Substitutions in an antibody Fv against an I42 family protease inhibitor

The binder covers a surface built from several strands, their neighboring loops and a short helical turn, where acidic side chains lie among hydrophobic ones. The target is a protease inhibitor I42 family protein from Anaerolineae, possibly a single domain of it. All structures here come from modelling, and the effects on binding are predicted from those models, not measured.

Target: MKRTGLLFCLLLALAAVGCQSKAGQTILTEENNGQTITVAAGSEIVIKLEGNITTGYSWSVQDLDAQYLQQQGEEEYKSESDLIGAGGVSTFTFKAMQSGQTTLKMIYSRPFEKNTPPEKVFEISVDIQ

Starting Fv: VH: EVQLVESGGGLVQPGGSLRLSCAASGFPFLKYNIHWVRQAPGKGLEWIGEIYPSMGYSNVHEKFKDRFTISVDKAKNSAYLQMNSLRAEDTAVYYCTRASVLSTNLRLFTVWGQGTLVTVSS VL: DIQLTQSPSSLSASVGDRVTITCRASESISEGFNTYLQWYQQKPGKAPKLLIYAASLLRSGVPSRFSGSGSGTDFTLTISSLQPEDFATYYCQQNYDGYTFGQGTKLEIK

The two are predicted to dock like this:
């Protein structure tokens, strides 16, 4: 059957490439939470997360294994508008340092409320090839 | 350009009071904690306290809690260190610094003001 | 408070020398993959400048002759080939519980 052979090739191609590993940068949002992300060593992972710093909440990285992923520069925050109380987007950039597997976990919390569970969690598995 | 500028230092007598200001510019003021750190002449760095500007929550070291308070004015993008009951040992250069959070809850003092000198002397 | 003790308190060295400075914490400041130890450089009349964070990670723009190592309670800052601009005072700093600086190590020209 001609379609069966083509589907098999497409499935192998998708599995071999992974998500967005080309162009040296993979862009993720909250829609990617819980996924396994495949990237090349030396490439960047850019994570864009919604938040509102006027509420005292902020995104932070948990238990990053620096042998595999290193944050590049500071978090960048951009408000959606100039209105008082406006939300915004936090952008985090990570470099994939070497081949292997690691977890990237981020939490959305108020840093001064240490005994409170995080409001949101973003967690991915990263397969670096 | 990201900048912190301290002001309000000077000569004050023992028992006196002084308010230091830290004017912030070039970054989202509500995103970053402002910290106060001092350095007595010829001595090391000593942390005084911090403030979370969005909610006005401050955390002052127990050594200073009865005499020093930290506050913000969000409209002026400024933090303040109010120092009361000053003593000779409070003579120091006072810095404000912005703590960046990088990776896992690391608090990195990446931006510093130039410092303002407080001299407590009769 | 977590105390940080640096050794030596002062050090004389020549351009080109390899220099090692230690910092000991009174209790562990490592947890999981995290180590809450920074190194700062301070020149006279200037504010401190961050060099190394998380014990071993080099801040962008800091020369590769600077390196850090250690975990738990024992940490080391190394300058592999001392340059004229490296004569300064060096501080370790922790933020595992509160904020504490070491007493400083003054590095002078021999």
């Amino acid at each position: 059957m001609k379609r069966t052979g083509l589907l098999f090739c497409l499935l192998l191609a998708l599995a071999a490439v992974g998500c967005q590993s080309k162009a040296g940068q993979t862009i993720l949002t909250e829609e990617n939470n819980g996924q396994t992300i495949t990237v090349a060593a030396g490439s960047e992972i850019v994570i864009k997360l919604e938040g509102n710093i006027t509420t005292g909440y902020s995104w932070s990285v948990q238990d990053l294994d620096a042998q595999y992923l290193q944050q590049q520069g500071e978090e960048e925050y951009k408000s959606e508008s100039d209105l008082i109380g406006a939300g915004g987007v936090s952008t985090f950039t990570f470099k994939a340092m070497q081949s292997g597997q690691t977890t990237l976990k981020m939490i959305y919390s108020r840093p001064f409320e240490k005994n409170t569970p995080p409001e949101k969690v973003f967690e991915i598995s990263v397969d670096i090839q | 350009e990201v900048q912190l500028v301290e002001s309000g230092g000077g000569l004050v007598q023992p028992g006196g009071s002084l308010r230091l200001s830290c004017a912030a510019s070039g970054f989202p003021f509500l995103k970053y904690n402002i910290h106060w750190v001092r350095q007595a002449p010829g001595k090391g760095l000593e942390w005084i306290g911090e403030i979370y500007p969005s909610m006005g929550y401050s955390n002052v070291h127990e050594k200073f809690k009865d005499r020093f308070t930290i506050s913000v004015d969000k409209a002026k993008n400024s933090a303040y260190l109010q120092m009361n009951s000053l003593r000779a040992e409070d003579t120091a250069v006072y810095y404000c610094t912005r703590a960046s959070v990088l990776s896992t809850n690391l608090r990195l003092f990446t931006v510093w003001g130039q410092g303002t000198l407080v001299t407590v002397s009769s | 408070d977590i105390q940080l003790t640096q050794s030596p308190s002062s050090l004389s060295a020549s351009v080109g020398d390899r220099v090692t400075i230690t910092c000991r914490a009174s209790e562990s400041i490592s947890e999981g993959f995290n180590t809450y130890l920074q190194w700062y450089q301070q020149k006279p009349g200037k504010a401190p400048k961050l060099l190394i964070y998380a014990a071993s990670l080099l801040r962008s723009g800091v020369p590769s002759r600077f390196s850090g190592s250690g975990s738990g309670t024992d940490f080391t800052l190394t300058i592999s080939s001392l340059q004229p601009e490296d004569f300064a005072t060096y501080y370790c700093q922790q933020n595992y519980d509160g904020y504490t600086f070491g007493q400083g190590t003054k590095l002078e020209i021999k």

Numbering is sequential along each chain. Binder residues are marked VH or VL, and each mutant is made from, and compared with, the best design so far, the incumbent.

Q: What happens when VH Leu30Gly is combined with VL Leu57Ala?

A: The mutant ranks lower. VH Leu30 rests against the target's Ile53 and Thr54, whereas glycine only grazes Ile53. VL Ala57 loses the leucine's contact with target Ala66. Both substitutions remove hydrophobic surface, a likely cost, though their shares cannot be separated.

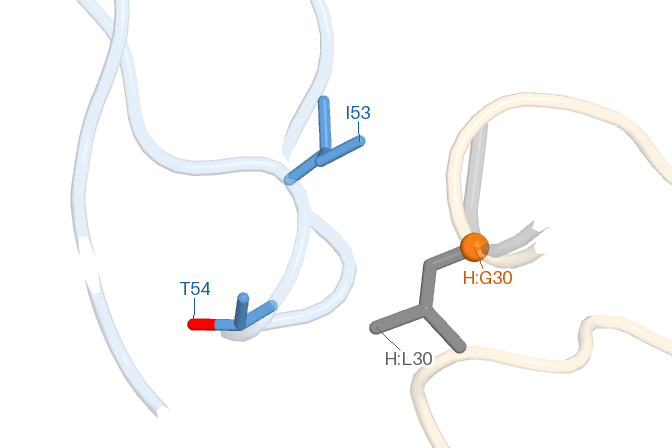
VH Leu30Gly beside target Ile53 and Thr54, with the old side chain gray, the new one orange and the target's residues blue. Only one of the repeated predictions is pictured each time, with dashes for its possible hydrogen bonds; the discussion ignores those that don't recur across predictions.

Q: What does VH Thr104Ser do in CDR-H3?

A: It is expected to enhance affinity, and becomes the incumbent. Threonine only skims the target from Val61 to Leu64. Serine settles against Gln62 and Asp63, pairs backbone to backbone with Val61, and hydrogen-bonds to the main chain of Asp63 and Leu64. Dropping the branching methyl group probably lets the loop approach more closely.

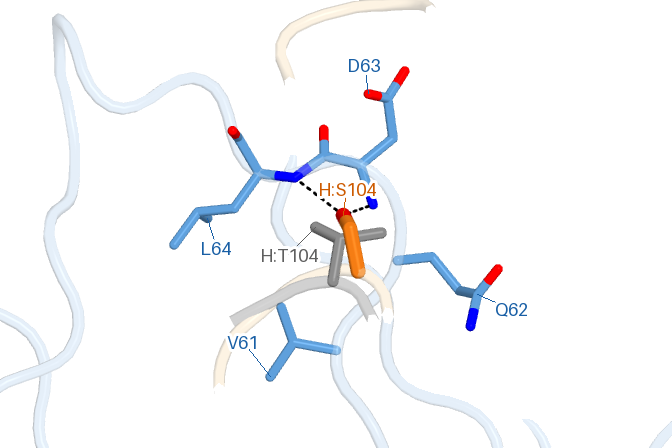
VH Thr104Ser with target Val61, Gln62, Asp63 and Leu64.

Q: How does VH Ser103Thr fare together with VL Phe33Leu?

A: The ranking is about the same, so the incumbent stays. VH Thr103 loses serine's packing against target Leu64 and its backbone hydrogen bond to Gln71. VL Leu33 keeps only Asp65 of the target's Asp63 to Asp65 stretch, which phenylalanine covers. New contacts from VH Leu102 to target Gly73 and Glu74 may compensate.

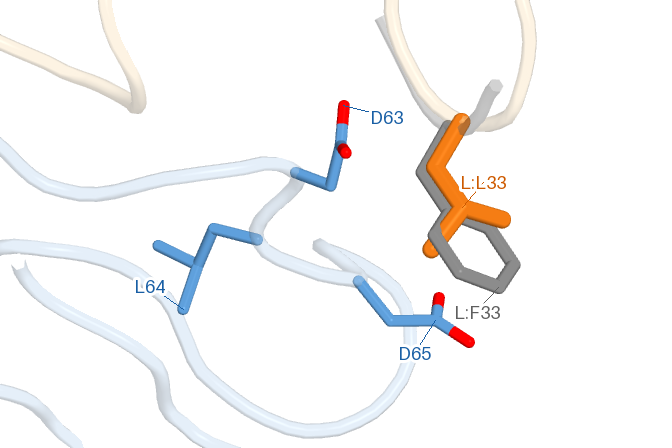
VL Phe33Leu with target Asp63, Leu64 and Asp65.

Q: What if VH Ser104Gly removes that side chain altogether?

A: Predicted affinity hardly changes, and serine is retained. Glycine loses serine's hydrogen bonds and merely brushes target Val61, Leu64 and Gln71. Since it does about as well anyway, serine's advantage over threonine probably owes more to small size than to those bonds.

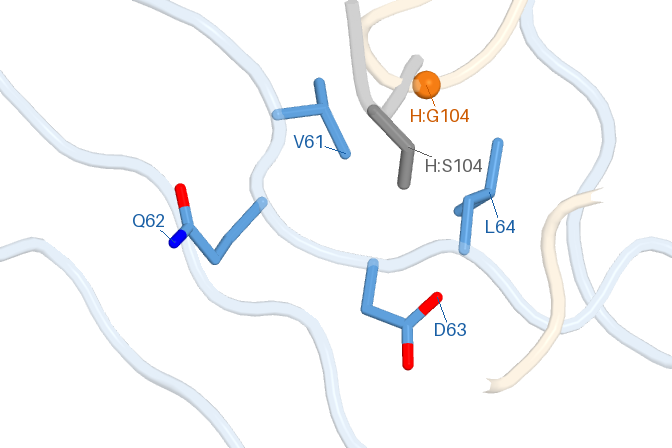
VH Ser104Gly with target Val61, Gln62, Asp63 and Leu64.

Q: What comes of VH Pro28Thr in CDR-H1?

A: This mutant ranks higher and takes over as incumbent. Proline lies at the fringe, near target Ile53 and Tyr77, and threonine only grazes Ile53. The salt bridge from VH Lys31 to target Glu75 also disappears, so the contacts do not explain the gain.

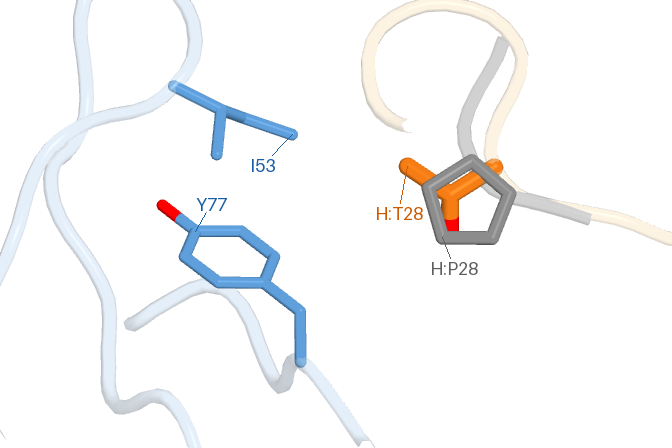
VH Pro28Thr near target Ile53 and Tyr77.

Q: What is the effect of VH Val101Arg with VH Leu102Val?

A: The pair is expected to reduce affinity. Where valine hardly reaches target Gln71, VH Arg101 hydrogen-bonds to Ser58 and lies against Ser60 and Pro111. However, VH Val102 gives up leucine's packing against target Gln71 and Glu74, and VH Ser104 loses its bonds to the backbone of Asp63 and Leu64. Accommodating the long arginine may unseat the loop.

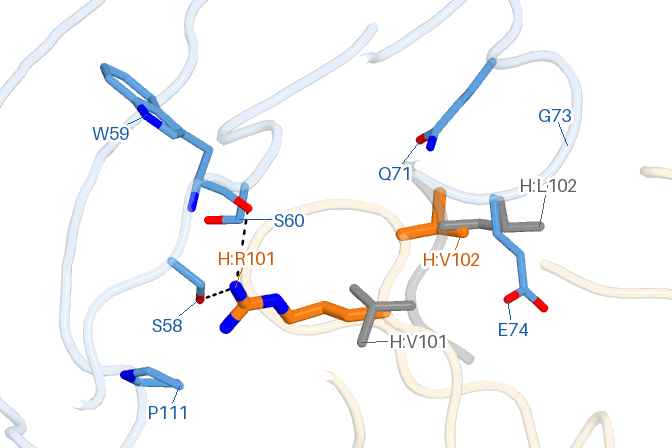
VH Val101Arg and Leu102Val among target Ser58, Trp59, Ser60, Gln71, Gly73, Glu74 and Pro111.

Q: And VH Leu102Val by itself?

A: It ranks about level with the incumbent and is not kept. The shorter side chain leaves target Gln71 but still meets Glu74. This tolerance points to the arginine, alone or in combination, as the trouble in the preceding mutant.

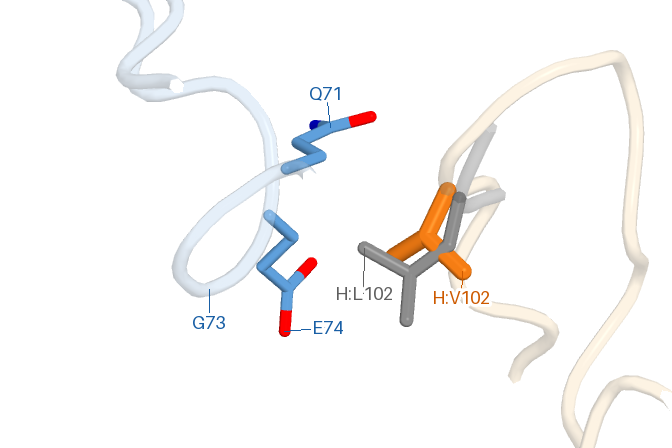
VH Leu102Val with target Gln71, Gly73 and Glu74.

Q: Does VL Phe33Tyr make a difference in CDR-L1?

A: No real change in affinity is expected, and phenylalanine stays. Both rings lie along target Asp63, Leu64 and Asp65, and both residues make a backbone hydrogen bond to Asp63. The added hydroxyl evidently finds little to do.

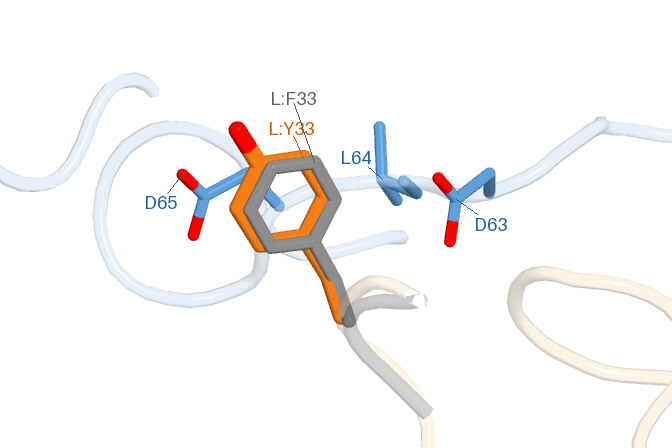
VL Phe33Tyr with target Asp63, Leu64 and Asp65.

Q: What about its neighbor, with VL Asn34Asp?

A: The mutant ranks much like the incumbent, which remains in place. Asparagine's hydrogen bond to target Asp63 gives way to a close approach of like charges. That would normally be unfavorable, and the contacts do not show why it costs so little.

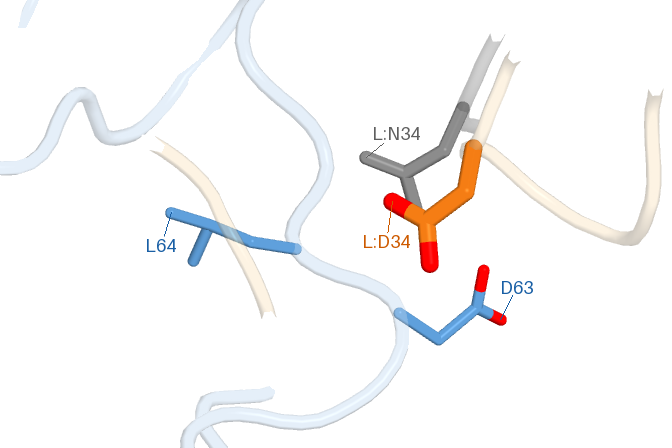
VL Asn34Asp beside target Asp63 and Leu64.

Q: How do VH Val101Arg and VH Leu108Arg perform together?

A: They rank far lower. VH Arg101 trades valine's slight contact with target Gln71 for equally slight ones with Ile53 and Ser58. VH Arg108, like the leucine, has no stable partner. Meanwhile, VH Ser100 loses its hydrogen bond and packing with target Glu74. Both mutants carrying VH Arg101 fall behind, suggesting a poor fit there, although neither tests it alone.

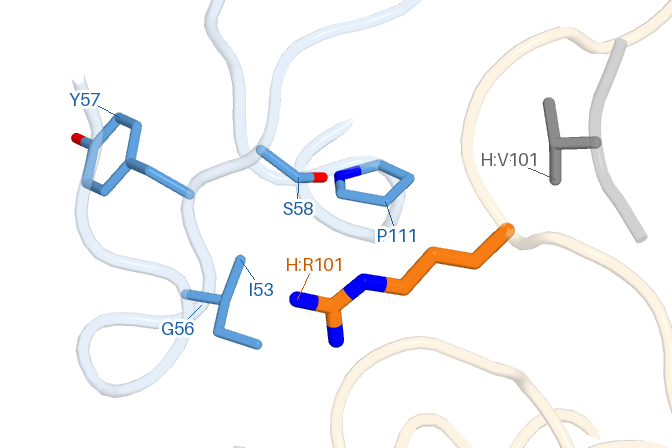
VH Val101Arg, with the old binder laid onto the new pose, near target Ile53, Gly56, Tyr57, Ser58 and Pro111.

Q: Where does VL Asn34His stand?

A: Below the incumbent, with reduced affinity expected. Histidine replaces the hydrogen bond to target Asp63 with packing against Asp63 and Leu64 and a bond to the Leu64 backbone. Because the asparagine-sized aspartate is tolerated, the ring's bulk is a plausible cause.

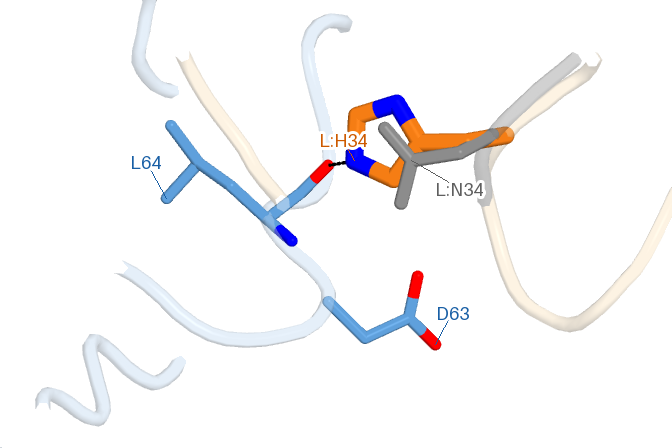
VL Asn34His beside target Asp63 and Leu64.

Q: What follows from placing VL Phe33Arg next to the target's aspartates?

A: The design ranks lower. Arginine forms a salt bridge with target Asp63 and still touches Asp65, but loses the ring's packing against Asp63 and Leu64. VH Ser104 also loses its bonds to their backbone. An exposed charge pair seems a poor trade for the nonpolar surface that phenylalanine, tyrosine and leucine offer.

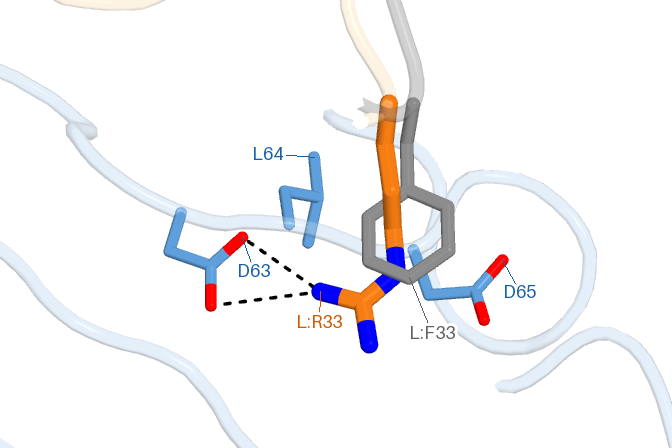
VL Phe33Arg with target Asp63, Leu64 and Asp65.

Q: What results from VH Leu106Asn with VH Leu108Arg?

A: Enhanced affinity is expected, making this the new incumbent. Neither leucine has a lasting target contact. Now VH Asn106 grazes target Gln71 and Glu75, and VH Arg108 forms a salt bridge with Glu75. The binder shifts: VH Val101 gains a backbone hydrogen bond to target Ser58 and VH Leu102 meets Glu75, while VH Arg98 and Ser100 lose their bonds to Glu74. The new charge pair may help, but VH Arg108 also appears in a much poorer mutant, so the credit belongs to the combination.

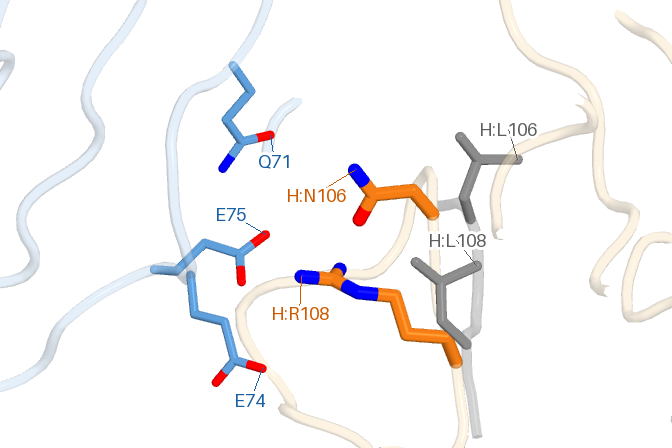
VH Leu108Arg and Leu106Asn with target Gln71, Glu74 and Glu75.

Q: How does VL Phe33Tyr behave in the shifted pose?

A: Again the ranking barely moves, and it is not adopted. Either ring rests on target Leu64 and Asp65, so the hydroxyl appears dispensable here too.

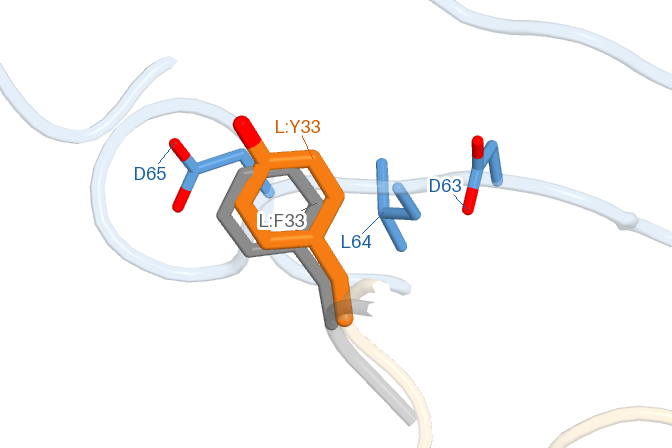
VL Phe33Tyr near target Asp63, Leu64 and Asp65.

Q: What do VH Ser54Asp and VH Tyr57Glu do in CDR-H2?

A: A large reduction in affinity is expected. Serine only skirts target Ile53, Thr54 and Gly56, whereas VH Asp54 lies against Gly56 and hydrogen-bonds to its backbone. VH Glu57 still touches target Phe112, but puts a carboxylate where an aromatic ring was. Even the restored salt bridge from VH Arg98 to target Glu74 does not compensate. Acidic groups probably suit this largely nonpolar patch poorly, though neither substitution is tested alone.

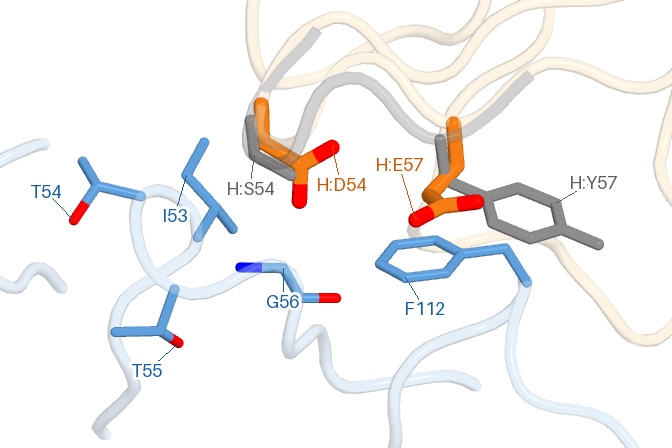
VH Ser54Asp and Tyr57Glu with target Ile53, Thr54, Thr55, Gly56 and Phe112.

The best design overall carries VH Pro28Thr, Thr104Ser, Leu106Asn and Leu108Arg, with VL unchanged. It ranks far higher than the start, and its interface is modelled with confidence.

Final Fv: VH: EVQLVESGGGLVQPGGSLRLSCAASGFTFLKYNIHWVRQAPGKGLEWIGEIYPSMGYSNVHEKFKDRFTISVDKAKNSAYLQMNSLRAEDTAVYYCTRASVLSSNNRRFTVWGQGTLVTVSS VL: DIQLTQSPSSLSASVGDRVTITCRASESISEGFNTYLQWYQQKPGKAPKLLIYAASLLRSGVPSRFSGSGSGTDFTLTISSLQPEDFATYYCQQNYDGYTFGQGTKLEIK

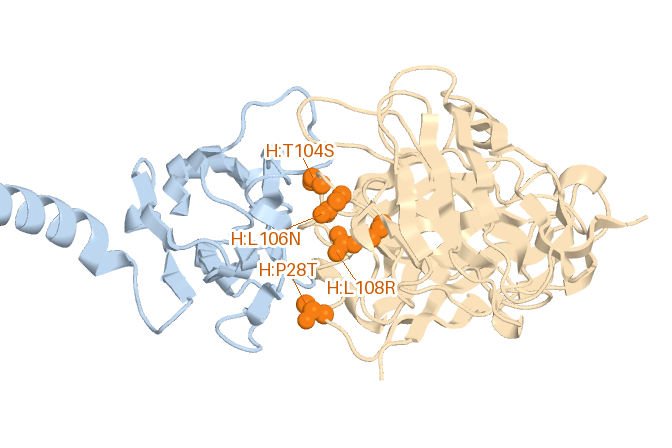
The whole final complex, with the target pale blue, the binder pale orange and the side chains that differ from the start as orange spheres.

So what does this target want from a binder? The predictions favor hydrophobic cover for its nonpolar patches: VH Leu30 on target Ile53 and Thr54, VH Tyr52, Met55 and Tyr57 around Phe112, and a nonpolar residue such as phenylalanine or tyrosine at VL 33, against Leu64 and Asp65.

Along the target's strands, they favor compact residues. In the final model, VH Val101 bonds through its backbone to target Ser58, VH Ser104 bonds to Ser60, and VL Asn34 to the Gln62 backbone. Target Glu75 is a polar hub, engaged by VH Lys31, Ser103 and Arg108, the last favored together with VH Asn106. Nearby, VH Leu102 rests on target Glu75 and Phe92. Threonine is preferred to proline at VH 28, for no visible reason.

The predictions argue against trimming VH Leu30 and VL Leu57 together, threonine at VH 104, arginine at VL 33 and probably at VH 101, histidine at VL 34, and paired acids at VH 54 and 57. A new hydrogen bond or salt bridge is not enough by itself, since several lower-ranking mutants gain one.